# Supplementary Note: Sequence Edits in a Minibinder Against the Ribonuclease P Protein Component

The target is the ribonuclease P protein component from Bacillota.

Target sequence: MGIITIKKNRDYRQVFTRGRYRSDRLLVLYRMANGTGGRRFGITVSRKLGGAVVRNRVRRRLKEICRLNPEAFPSGYDYVIVARPPAAECDHRVLTDSLLQLVGNIKNE

Starting binder sequence: MDRIERAYREALERLGDPKIAFLYALSEALDGEYGESFGDTAADMIDSPGLTEEDVTDAVEDIAEDNGLSEERREEVLEALLAVVRRNQ

Predicted structure:
């Protein structure tokens, strides 16, 4: 029971270059229509955030937020989330609120 | 012109940003593989003020470490990308 993730370099590249985005101190959220009925997530973590253990923990936390909040992420889009360095020490609730707020803001455009 | 350089030049002409052009070349040099590591590199590169040779080296080394690339593969990819970036400065 997991989320569908973006696997291909081309797909990441397309979202970063053609997607709409919103950001705050903790995260950047990109969204791009994918032409299907599906929903896919790319979870990226700045290498400046820390070593592999820390980065993988943050990645896992973000994946969990996406998994537990499907209603916040309409189908038909590829979403790429970028964790910025302050996310390394962020409380889980604060991280959740940040991501969900960004998703809400990008919808209003 | 090989496919790595073509990818770089076409993206640079279209988008005007060496950092983005580098991501196109990088993907070609990696045969489209290592998407998660590529994604982490792309995210940092998008936020960078510009593209340096150190950025190219760091990107290749980080991806090679993340995915256990051989020394031979790492050097092959790095040499190809540095050559392209240098030729197009």
């Amino acid at each position: 029971m997991g989320i569908i993730t973006i696997k291909k370099n081309r797909d990441y590249r397309q979202v970063f270059t053609r997607g709409r985005y919103r950001s705050d101190r903790l995260l950047v959220l990109y969204r791009m229509a994918n032409g299907t009925g599906g929903r896919r997530f790319g979870i990226t973590v700045s290498r400046k955030l820390g070593g592999a253990v820390v980065r993988n923990r943050v990645r896992r936390r973000l994946k969990e937020i996406c998994r537990l909040n499907p209603e916040a992420f309409p189908s038909g889009y590829d979403y790429v989330i970028v964790a910025r360095p302050p996310a390394a020490e962020c409380d889980h609730r604060v991280l959740t609120d940040s991501l969900l707020q960004l998703v809400g803001n990008i919808k209003n455009e | 012109m090989d496919r790595i350089e073509r990818a770089y030049r076409e993206a640079l002409e279209r988008l005007g940003d060496p950092k983005i052009a580098f991501l196109y070349a990088l993907s070609e040099a990696l045969d489209g593989e290592y998407g998660e590591s590529f994604g982490d590199t792309a995210a940092d590169m998008i936020d960078s003020p510009g593209l340096t040779e150190e950025d190219v080296t760091d990107a290749v080394e980080d991806i090679a470490e993340d995915n256990g690339l051989s020394e031979e593969r790492r050097e092959e990819v790095l040499e190809a990308l540095l050559a392209v970036v240098r030729r197009n400065q």

Structures and outcomes alike are computed, not measured: a structural model makes the effects described here likely, but no experiment has confirmed them.

## 1. F38->Y / G39->A

This candidate edits two neighbours on binder helix 3, and computed binding goes up. F38 packs on the target's N9 and Y12, both helical residues, while G39 has only slight contact with the target. After the edit, Y38 still packs on N9 and adds a hydrogen bond to the target's R13, and A39 now packs on Y12. A plausible reason is that tyrosine keeps the aromatic ring while its hydroxyl gives R13 a polar partner. The two edits arrive together, so neither can be credited alone. Both are carried forward into the working design.

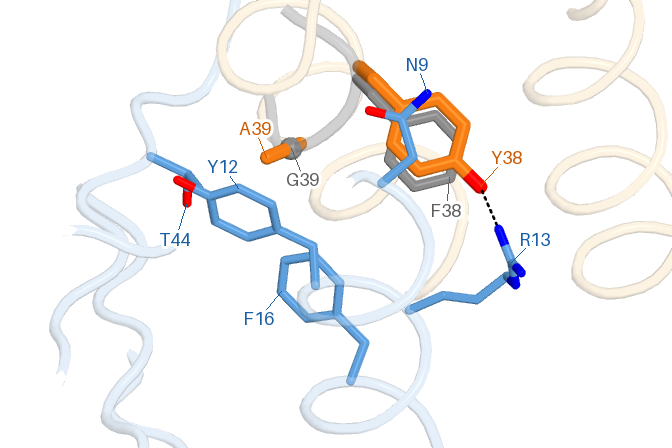
Close-up of F38->Y / G39->A, with the old side chains in gray, the new ones in orange and the target's N9, Y12, R13, F16 and T44 in blue. The close-ups each come from a single predicted structure, whose polar contacts are dashed; the text goes by what most predictions agree on, which may be fewer bonds.

## 2. Y24->L / E36->L

With leucine placed at position 24 on helix 2 and at position 36 on helix 3, computed binding goes down sharply. Y24 packs on the target's R13, and L24 still does. The larger change is at position 36, where E36 packs on R59 and forms salt bridges with R59 and K63 of the target; L36 keeps only faint contact with I43 and R59. Nearby, Y38 packs on R13 but no longer hydrogen-bonds to it. The likely cost is the lost negative charge beside two basic residues, though the pair is not separated. The working design is unchanged.

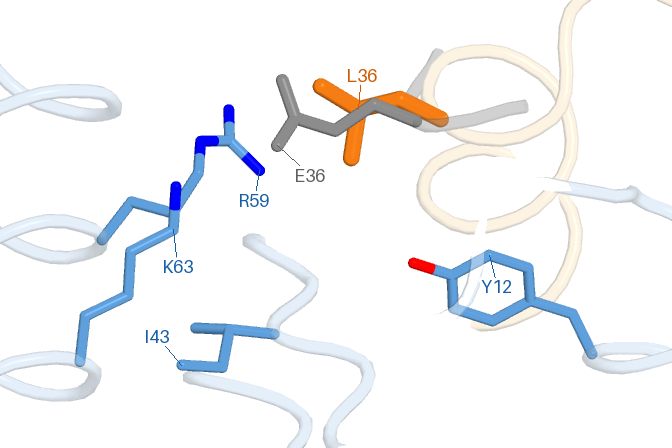
Close-up of E36->L, with the target's Y12, I43, R59 and K63.

## 3. G35->K / D66->N

Here a lysine enters at the start of helix 3 and an asparagine replaces an aspartate on helix 4; computed binding goes down by a wide margin. G35 lies lightly against the target's K7, N9 and Y12, whereas K35 packs on K7. D66 forms salt bridges with R47 and R55, and N66 forms none. Binder D62 also loses its salt bridge with R47, although D44 gains one there. Both edits make the binder less negative against a basic surface, which may explain the fall. Neither is kept.

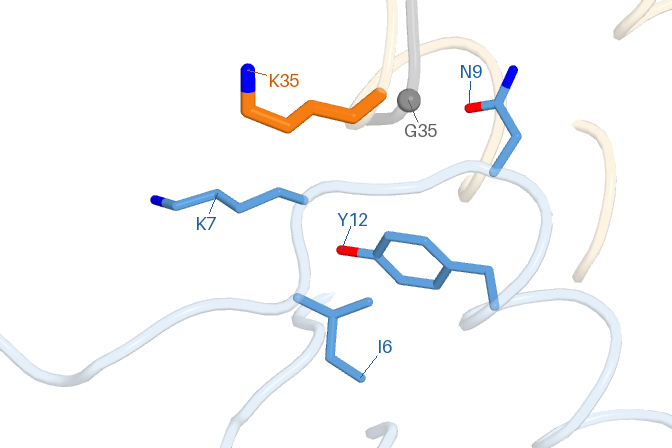
Close-up of G35->K, with the target's I6, K7, N9 and Y12.

## 4. E33->S / Y34->L

These edits fall in the loop before helix 3, and computed binding drops steeply. The backbone of E33 hydrogen-bonds to the target's N9; S33 loses that bond, while the backbone of L34 takes up one of its own with N9. Other bonds shift too: S27 turns from N9 to R13, and the backbones of G32 and G35 pair with those of the target's N9 and K7. The loop seems to settle differently, but with bonds both gained and lost, the contacts do not explain the size of the drop. The working design stays as it was.

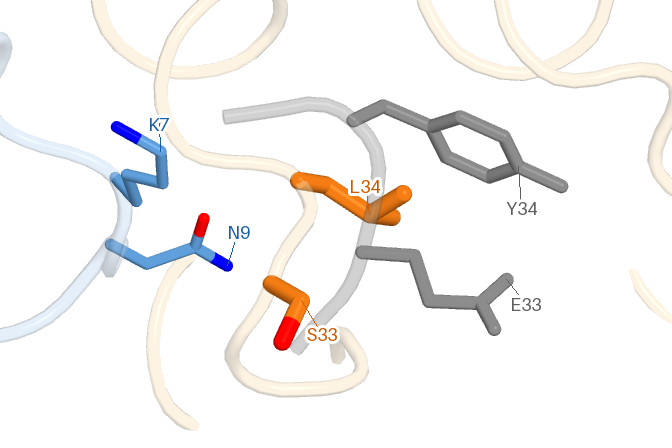
Close-up of E33->S / Y34->L, with the target's K7 and N9.

## 5. E36->S / Y38->K

Two helix 3 residues change, and computed binding goes down heavily. In the working design, E36 forms salt bridges with the target's R59 and K63, and Y38 packs on N9 and hydrogen-bonds to R13. The model cannot place this candidate with confidence, so its new contacts cannot be read. One likely problem is charge: serine removes a negative group from beside two basic residues, and lysine brings a positive one towards R13. The edits are dropped.

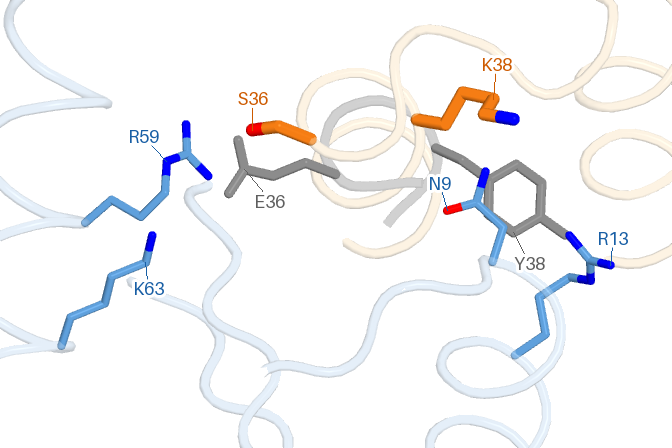
Close-up of E36->S / Y38->K, with the target's N9, R13, R59 and K63.

## 6. L23->F / E36->N

This candidate enlarges a hydrophobic residue on helix 2 and neutralizes E36 on helix 3. Computed binding again falls a long way. L23 has little contact with the target, touching R13 only lightly, while E36 holds R59 and K63 through salt bridges. Asparagine is polar but uncharged, so it cannot replace those salt bridges, and this may be part of the loss. The share due to F23 is unknown, because the predicted pose is too uncertain to interpret. The working design does not change.

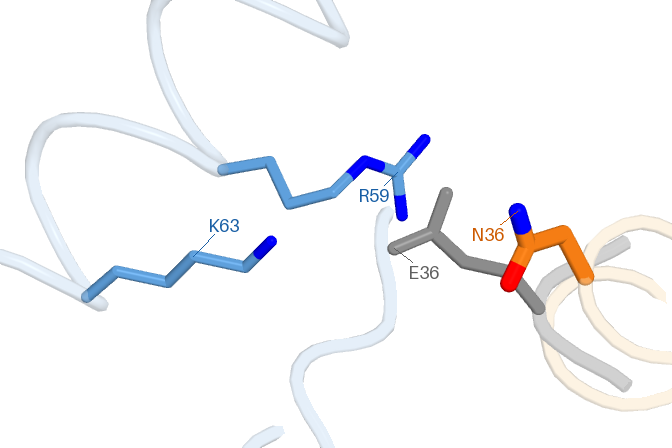
Close-up of E36->N, with the target's R59 and K63.

## 7. Y38->R / A43->E

Both edits put a charged side chain on helix 3, and computed binding goes down greatly. Y38 packs on the target's N9 and hydrogen-bonds to R13. A43 is small and packs on F16, a helix residue, and V82, a strand residue. Arginine at 38 would bring positive charge towards R13, and glutamate at 43 would set a charge against hydrophobic neighbours; a poor match of this kind is the probable cause. No reliable arrangement is predicted, so the two effects stay entangled. Y38 and A43 remain.

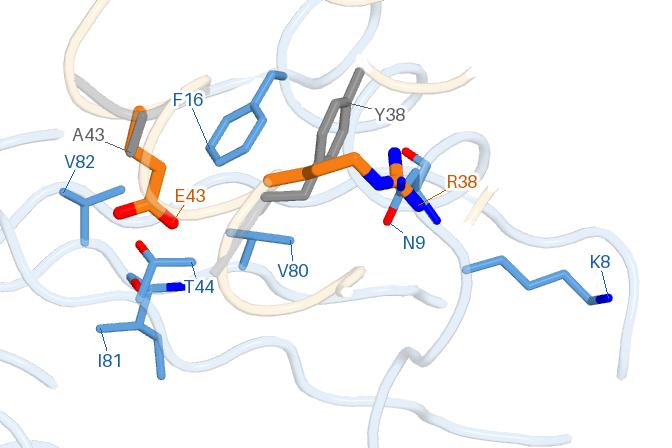
Close-up of Y38->R / A43->E, the variant laid onto the earlier design's pose, with the target's K8, N9, F16, T44, V80, I81 and V82.

## 8. S37->L / D66->T

The edits swap a helix 3 serine for leucine and a helix 4 aspartate for threonine, and computed binding falls far below the working design. S37 meets the target through its backbone, which hydrogen-bonds to R47. D66 uses its side chain, in salt bridges with R47 and R55. Threonine has no charge to offer those arginines, which may contribute to the loss. What leucine does is unclear, since the model gives no dependable pose. Neither edit is retained.

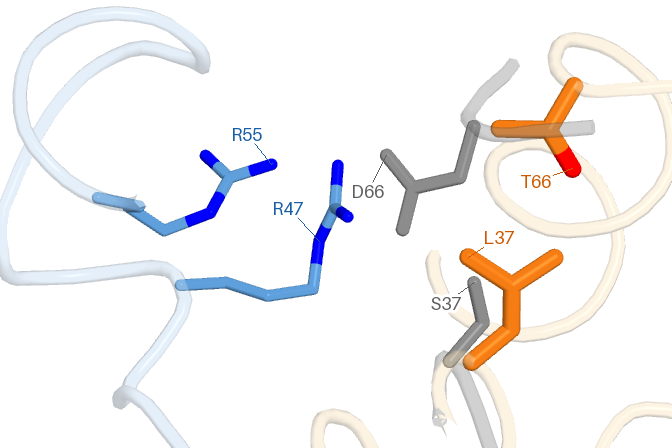
Close-up of S37->L / D66->T, with the target's R47 and R55.

## 9. E33->Q / D47->E

A loop glutamate becomes glutamine, and a helix 3 aspartate becomes glutamate, one carbon longer. Computed binding goes up. Q33 keeps the backbone hydrogen bond to the target's N9. D47 has no steady partner on the target, whereas E47 forms a salt bridge with R84, a loop residue. D66 gives up its salt bridge with R55 but keeps the one with R47. The extra reach of glutamate probably helps it meet R84, although the contribution of Q33 is not isolated. Both edits join the working design.

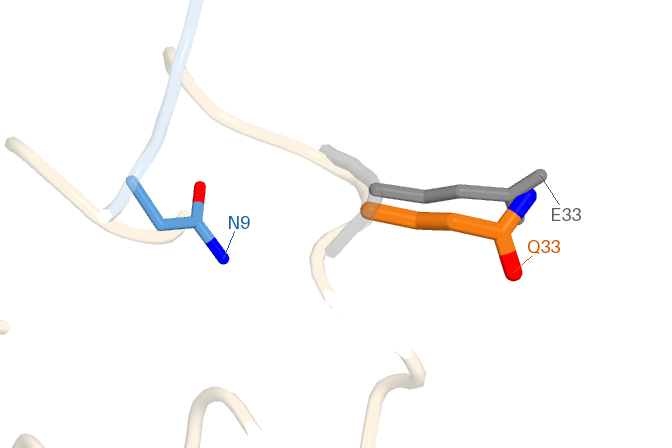
Close-up of E33->Q, with the target's N9.

## 10. S48->E / L69->I

Two loop positions are edited, neither of which steadily touches the target beforehand, and computed binding goes down. Binder E48 gains a salt bridge with the target's K48, and D66 recovers its salt bridge with R55. I69, like L69, makes no steady contact. On contacts alone this candidate looks improved, so they do not explain the decline. S48 and L69 are kept.

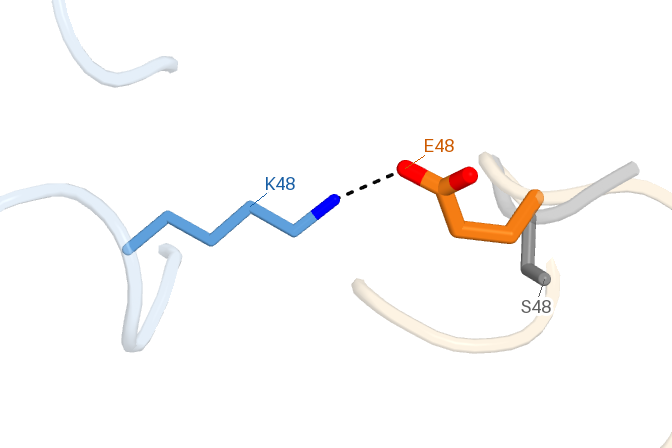
Close-up of S48->E, with the target's K48.

## 11. I46->L / S48->E

S48->E returns, now paired with a swap between two similar hydrophobic residues on helix 3. Computed binding goes down here too. L46 packs on the target's F16 just as I46 does, and E48 again forms a salt bridge with the target's K48. In addition, D40 packs on T44, and T41 hydrogen-bonds to R47. Once more the visible contacts do not account for the loss. S48->E is common to both this candidate and the previous one, which makes it a suspect but not a proven cause. The working design stands.

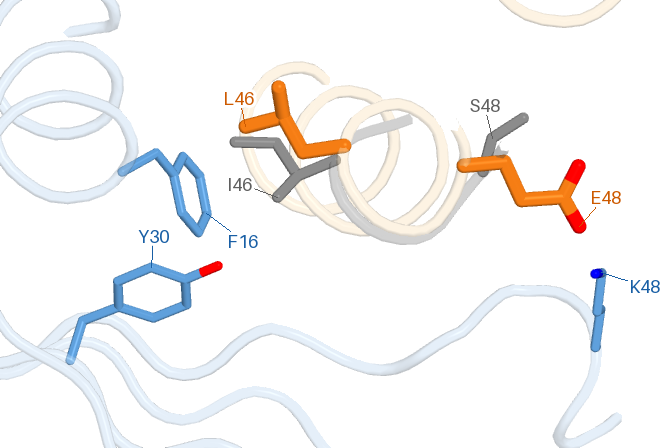
Close-up of I46->L / S48->E, with the target's F16, Y30 and K48.

## 12. E47->D / D66->R

This candidate shortens the acid at position 47 and reverses the charge at position 66. Computed binding stays about level. D47 loses the salt bridge with the target's R84, and R66 sits near R55 and R59, which carry the same charge. D62 moves its salt bridge from R47 to R55, while L23 and Y38 both pack on R13. The new D62 salt bridge may offset some of the unfavourable charge. With no gain, neither edit is adopted.

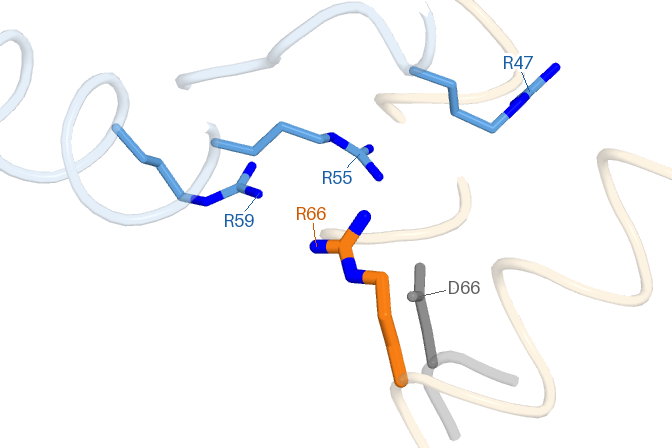
Close-up of D66->R, with the target's R47, R55 and R59.

## 13. T41->A / E75->D

One edit trims a helix 3 residue, the other shortens an acid on helix 5, and computed binding hardly moves. T41 only grazes the target's R47, and A41 has no steady contact. Position 75 makes none before or after. The backbone hydrogen bond from S37 to R47 disappears, as it also does in the previous candidate. Little change is reasonable where the edited side chains contribute so little contact. The working design keeps T41 and E75.

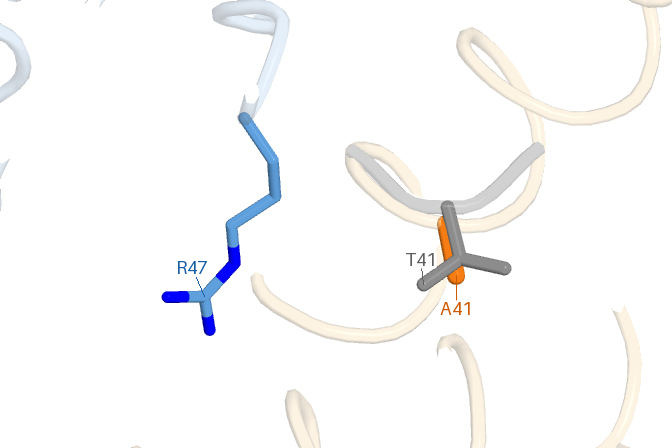
Close-up of T41->A, with the target's R47.

## 14. A39->I / E47->A

On helix 3, position 39 gets a larger side chain and position 47 loses its acid; computed binding goes down severely. A39 packs on the target's Y12, and E47 forms a salt bridge with R84. Isoleucine is much bulkier than alanine and may not fit where A39 meets the target. The prediction offers no trustworthy pose to test this, and the loss of E47 is mixed in. Both original residues stay.

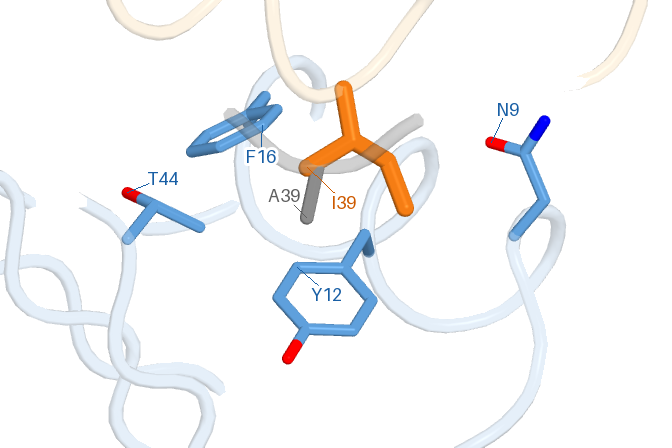
Close-up of A39->I, with the target's N9, Y12, F16 and T44.

## 15. D40->H / D62->Q

Two aspartates, on helices 3 and 4, are replaced, and computed binding goes down markedly, by a large step. The side chain of D40 hydrogen-bonds to the backbone of the target's V45 and forms salt bridges with R55 and R59. H40 keeps the V45 bond, hydrogen-bonds to R59 and packs on T44, but the salt bridges are gone. Q62 still packs on R47 without the salt bridge D62 makes. Losing two acids opposite arginines is the likely reason. The aspartates remain.

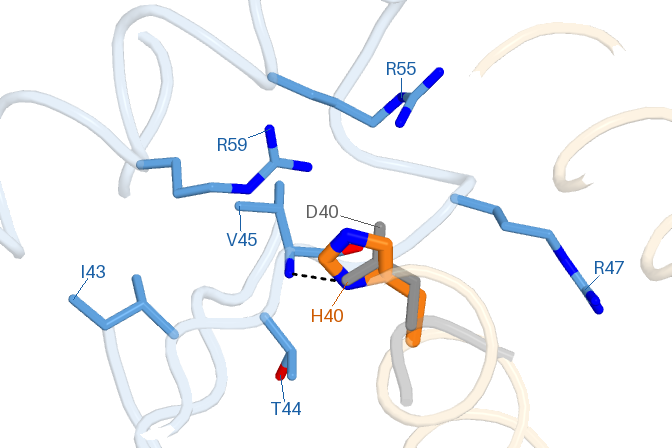
Close-up of D40->H, with the target's I43, T44, V45, R47, R55 and R59.

## 16. Y24->W / E47->W

Tryptophan goes in on helix 2 and on helix 3, and computed binding falls dramatically. W24 packs on the target's R13 and T17, where Y24 packs on R13 only. W47 gives up the salt bridge with R84 but packs on Y21 and V28 and hydrogen-bonds to Y30. Y38 loses its hydrogen bond to R13. The listed contacts do not explain so large a loss; the bulk of the two tryptophans may carry a cost they do not show. Neither is carried forward.

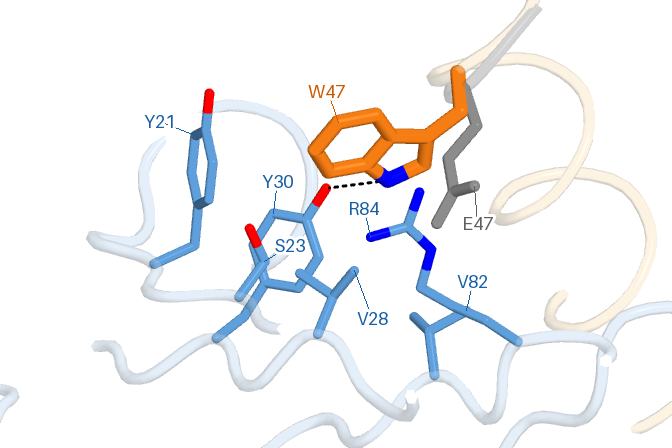
Close-up of E47->W, with the target's Y21, S23, V28, Y30, V82 and R84.

## 17. Y38->R / D44->S

Arginine is placed at position 38 again, this time with serine at position 44, also on helix 3. Computed binding goes down by a large amount. D44 packs on the target's S46, and its side chain hydrogen-bonds to S46 and to the backbone of R47. Y38 contacts N9 and R13. The positive charge of arginine near R13 is a likely problem, as it was beside A43->E, but the part played by serine cannot be separated, and the pose is uncertain. The working design holds.

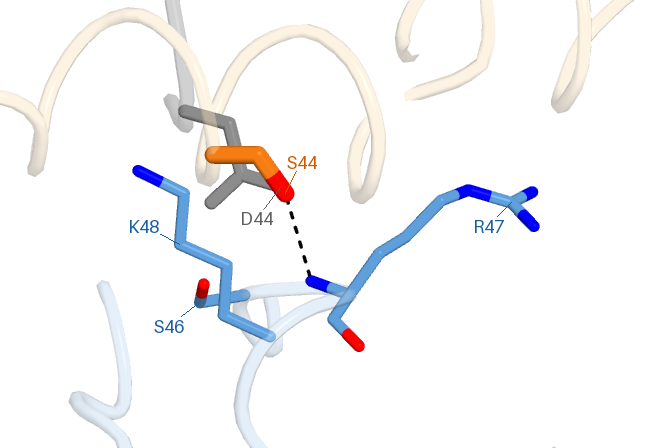
Close-up of D44->S, with the target's S46, R47 and K48.

## 18. Y24->A / S27->A

Both edits cut helix 2 side chains back to alanine, and computed binding goes down strongly. A24 still packs on the target's R13, and A27 packs on N9, but the hydrogen bond from S27 to N9 is lost. Alanine has neither the aromatic ring of tyrosine nor the hydroxyl of serine, so the contacts that remain are probably poorer. Which position matters more is not resolved. Y24 and S27 stay.

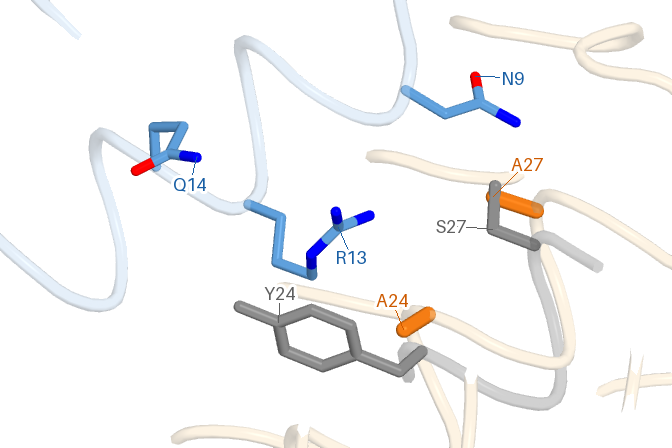
Close-up of Y24->A / S27->A, with the target's N9, R13 and Q14.

## The final design

The best design overall is the working design from candidate 9, carrying F38->Y, G39->A, E33->Q and D47->E. Its computed binding is far above that of the starting binder.

Final binder sequence: MDRIERAYREALERLGDPKIAFLYALSEALDGQYGESYADTAADMIESPGLTEEDVTDAVEDIAEDNGLSEERREEVLEALLAVVRRNQ

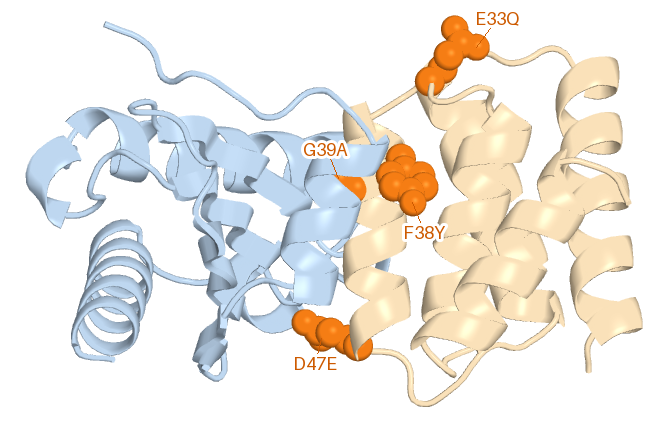
The whole final complex, with the target in pale blue, the binder in pale orange and the side chains that differ from the start as orange spheres.

## What this target wants from a binder

The predictions favor an acidic binder face against the target's arginines and lysines. Helix 3 carries most of it: E36 faces R59, D40 faces R55 and R59, and D44 meets S46 and R47. Every replacement tried at these positions comes with a large predicted loss, though always alongside a second edit. D62 on helix 4 probably belongs to the same group. D66 is less certain: asparagine and threonine accompany large losses, yet arginine appears in a candidate that holds level.

Position 38 favors an aromatic residue with a polar group, and tyrosine fits that description; lysine and arginine are best avoided there. Small residues suit positions 39 and 43, close to Y12, F16 and V82. On helix 2, Y24 and S27 look worth keeping, since leucine, tryptophan and alanine at 24 all accompany large losses.

At position 47 glutamate is a reasonable choice, but its salt bridge with R84 does not look essential. Position 33 tolerates glutamine, which preserves the backbone bond to N9. Adding a contact is no guarantee of a gain: glutamate at position 48 gains a salt bridge in two candidates, and both are predicted to bind less well.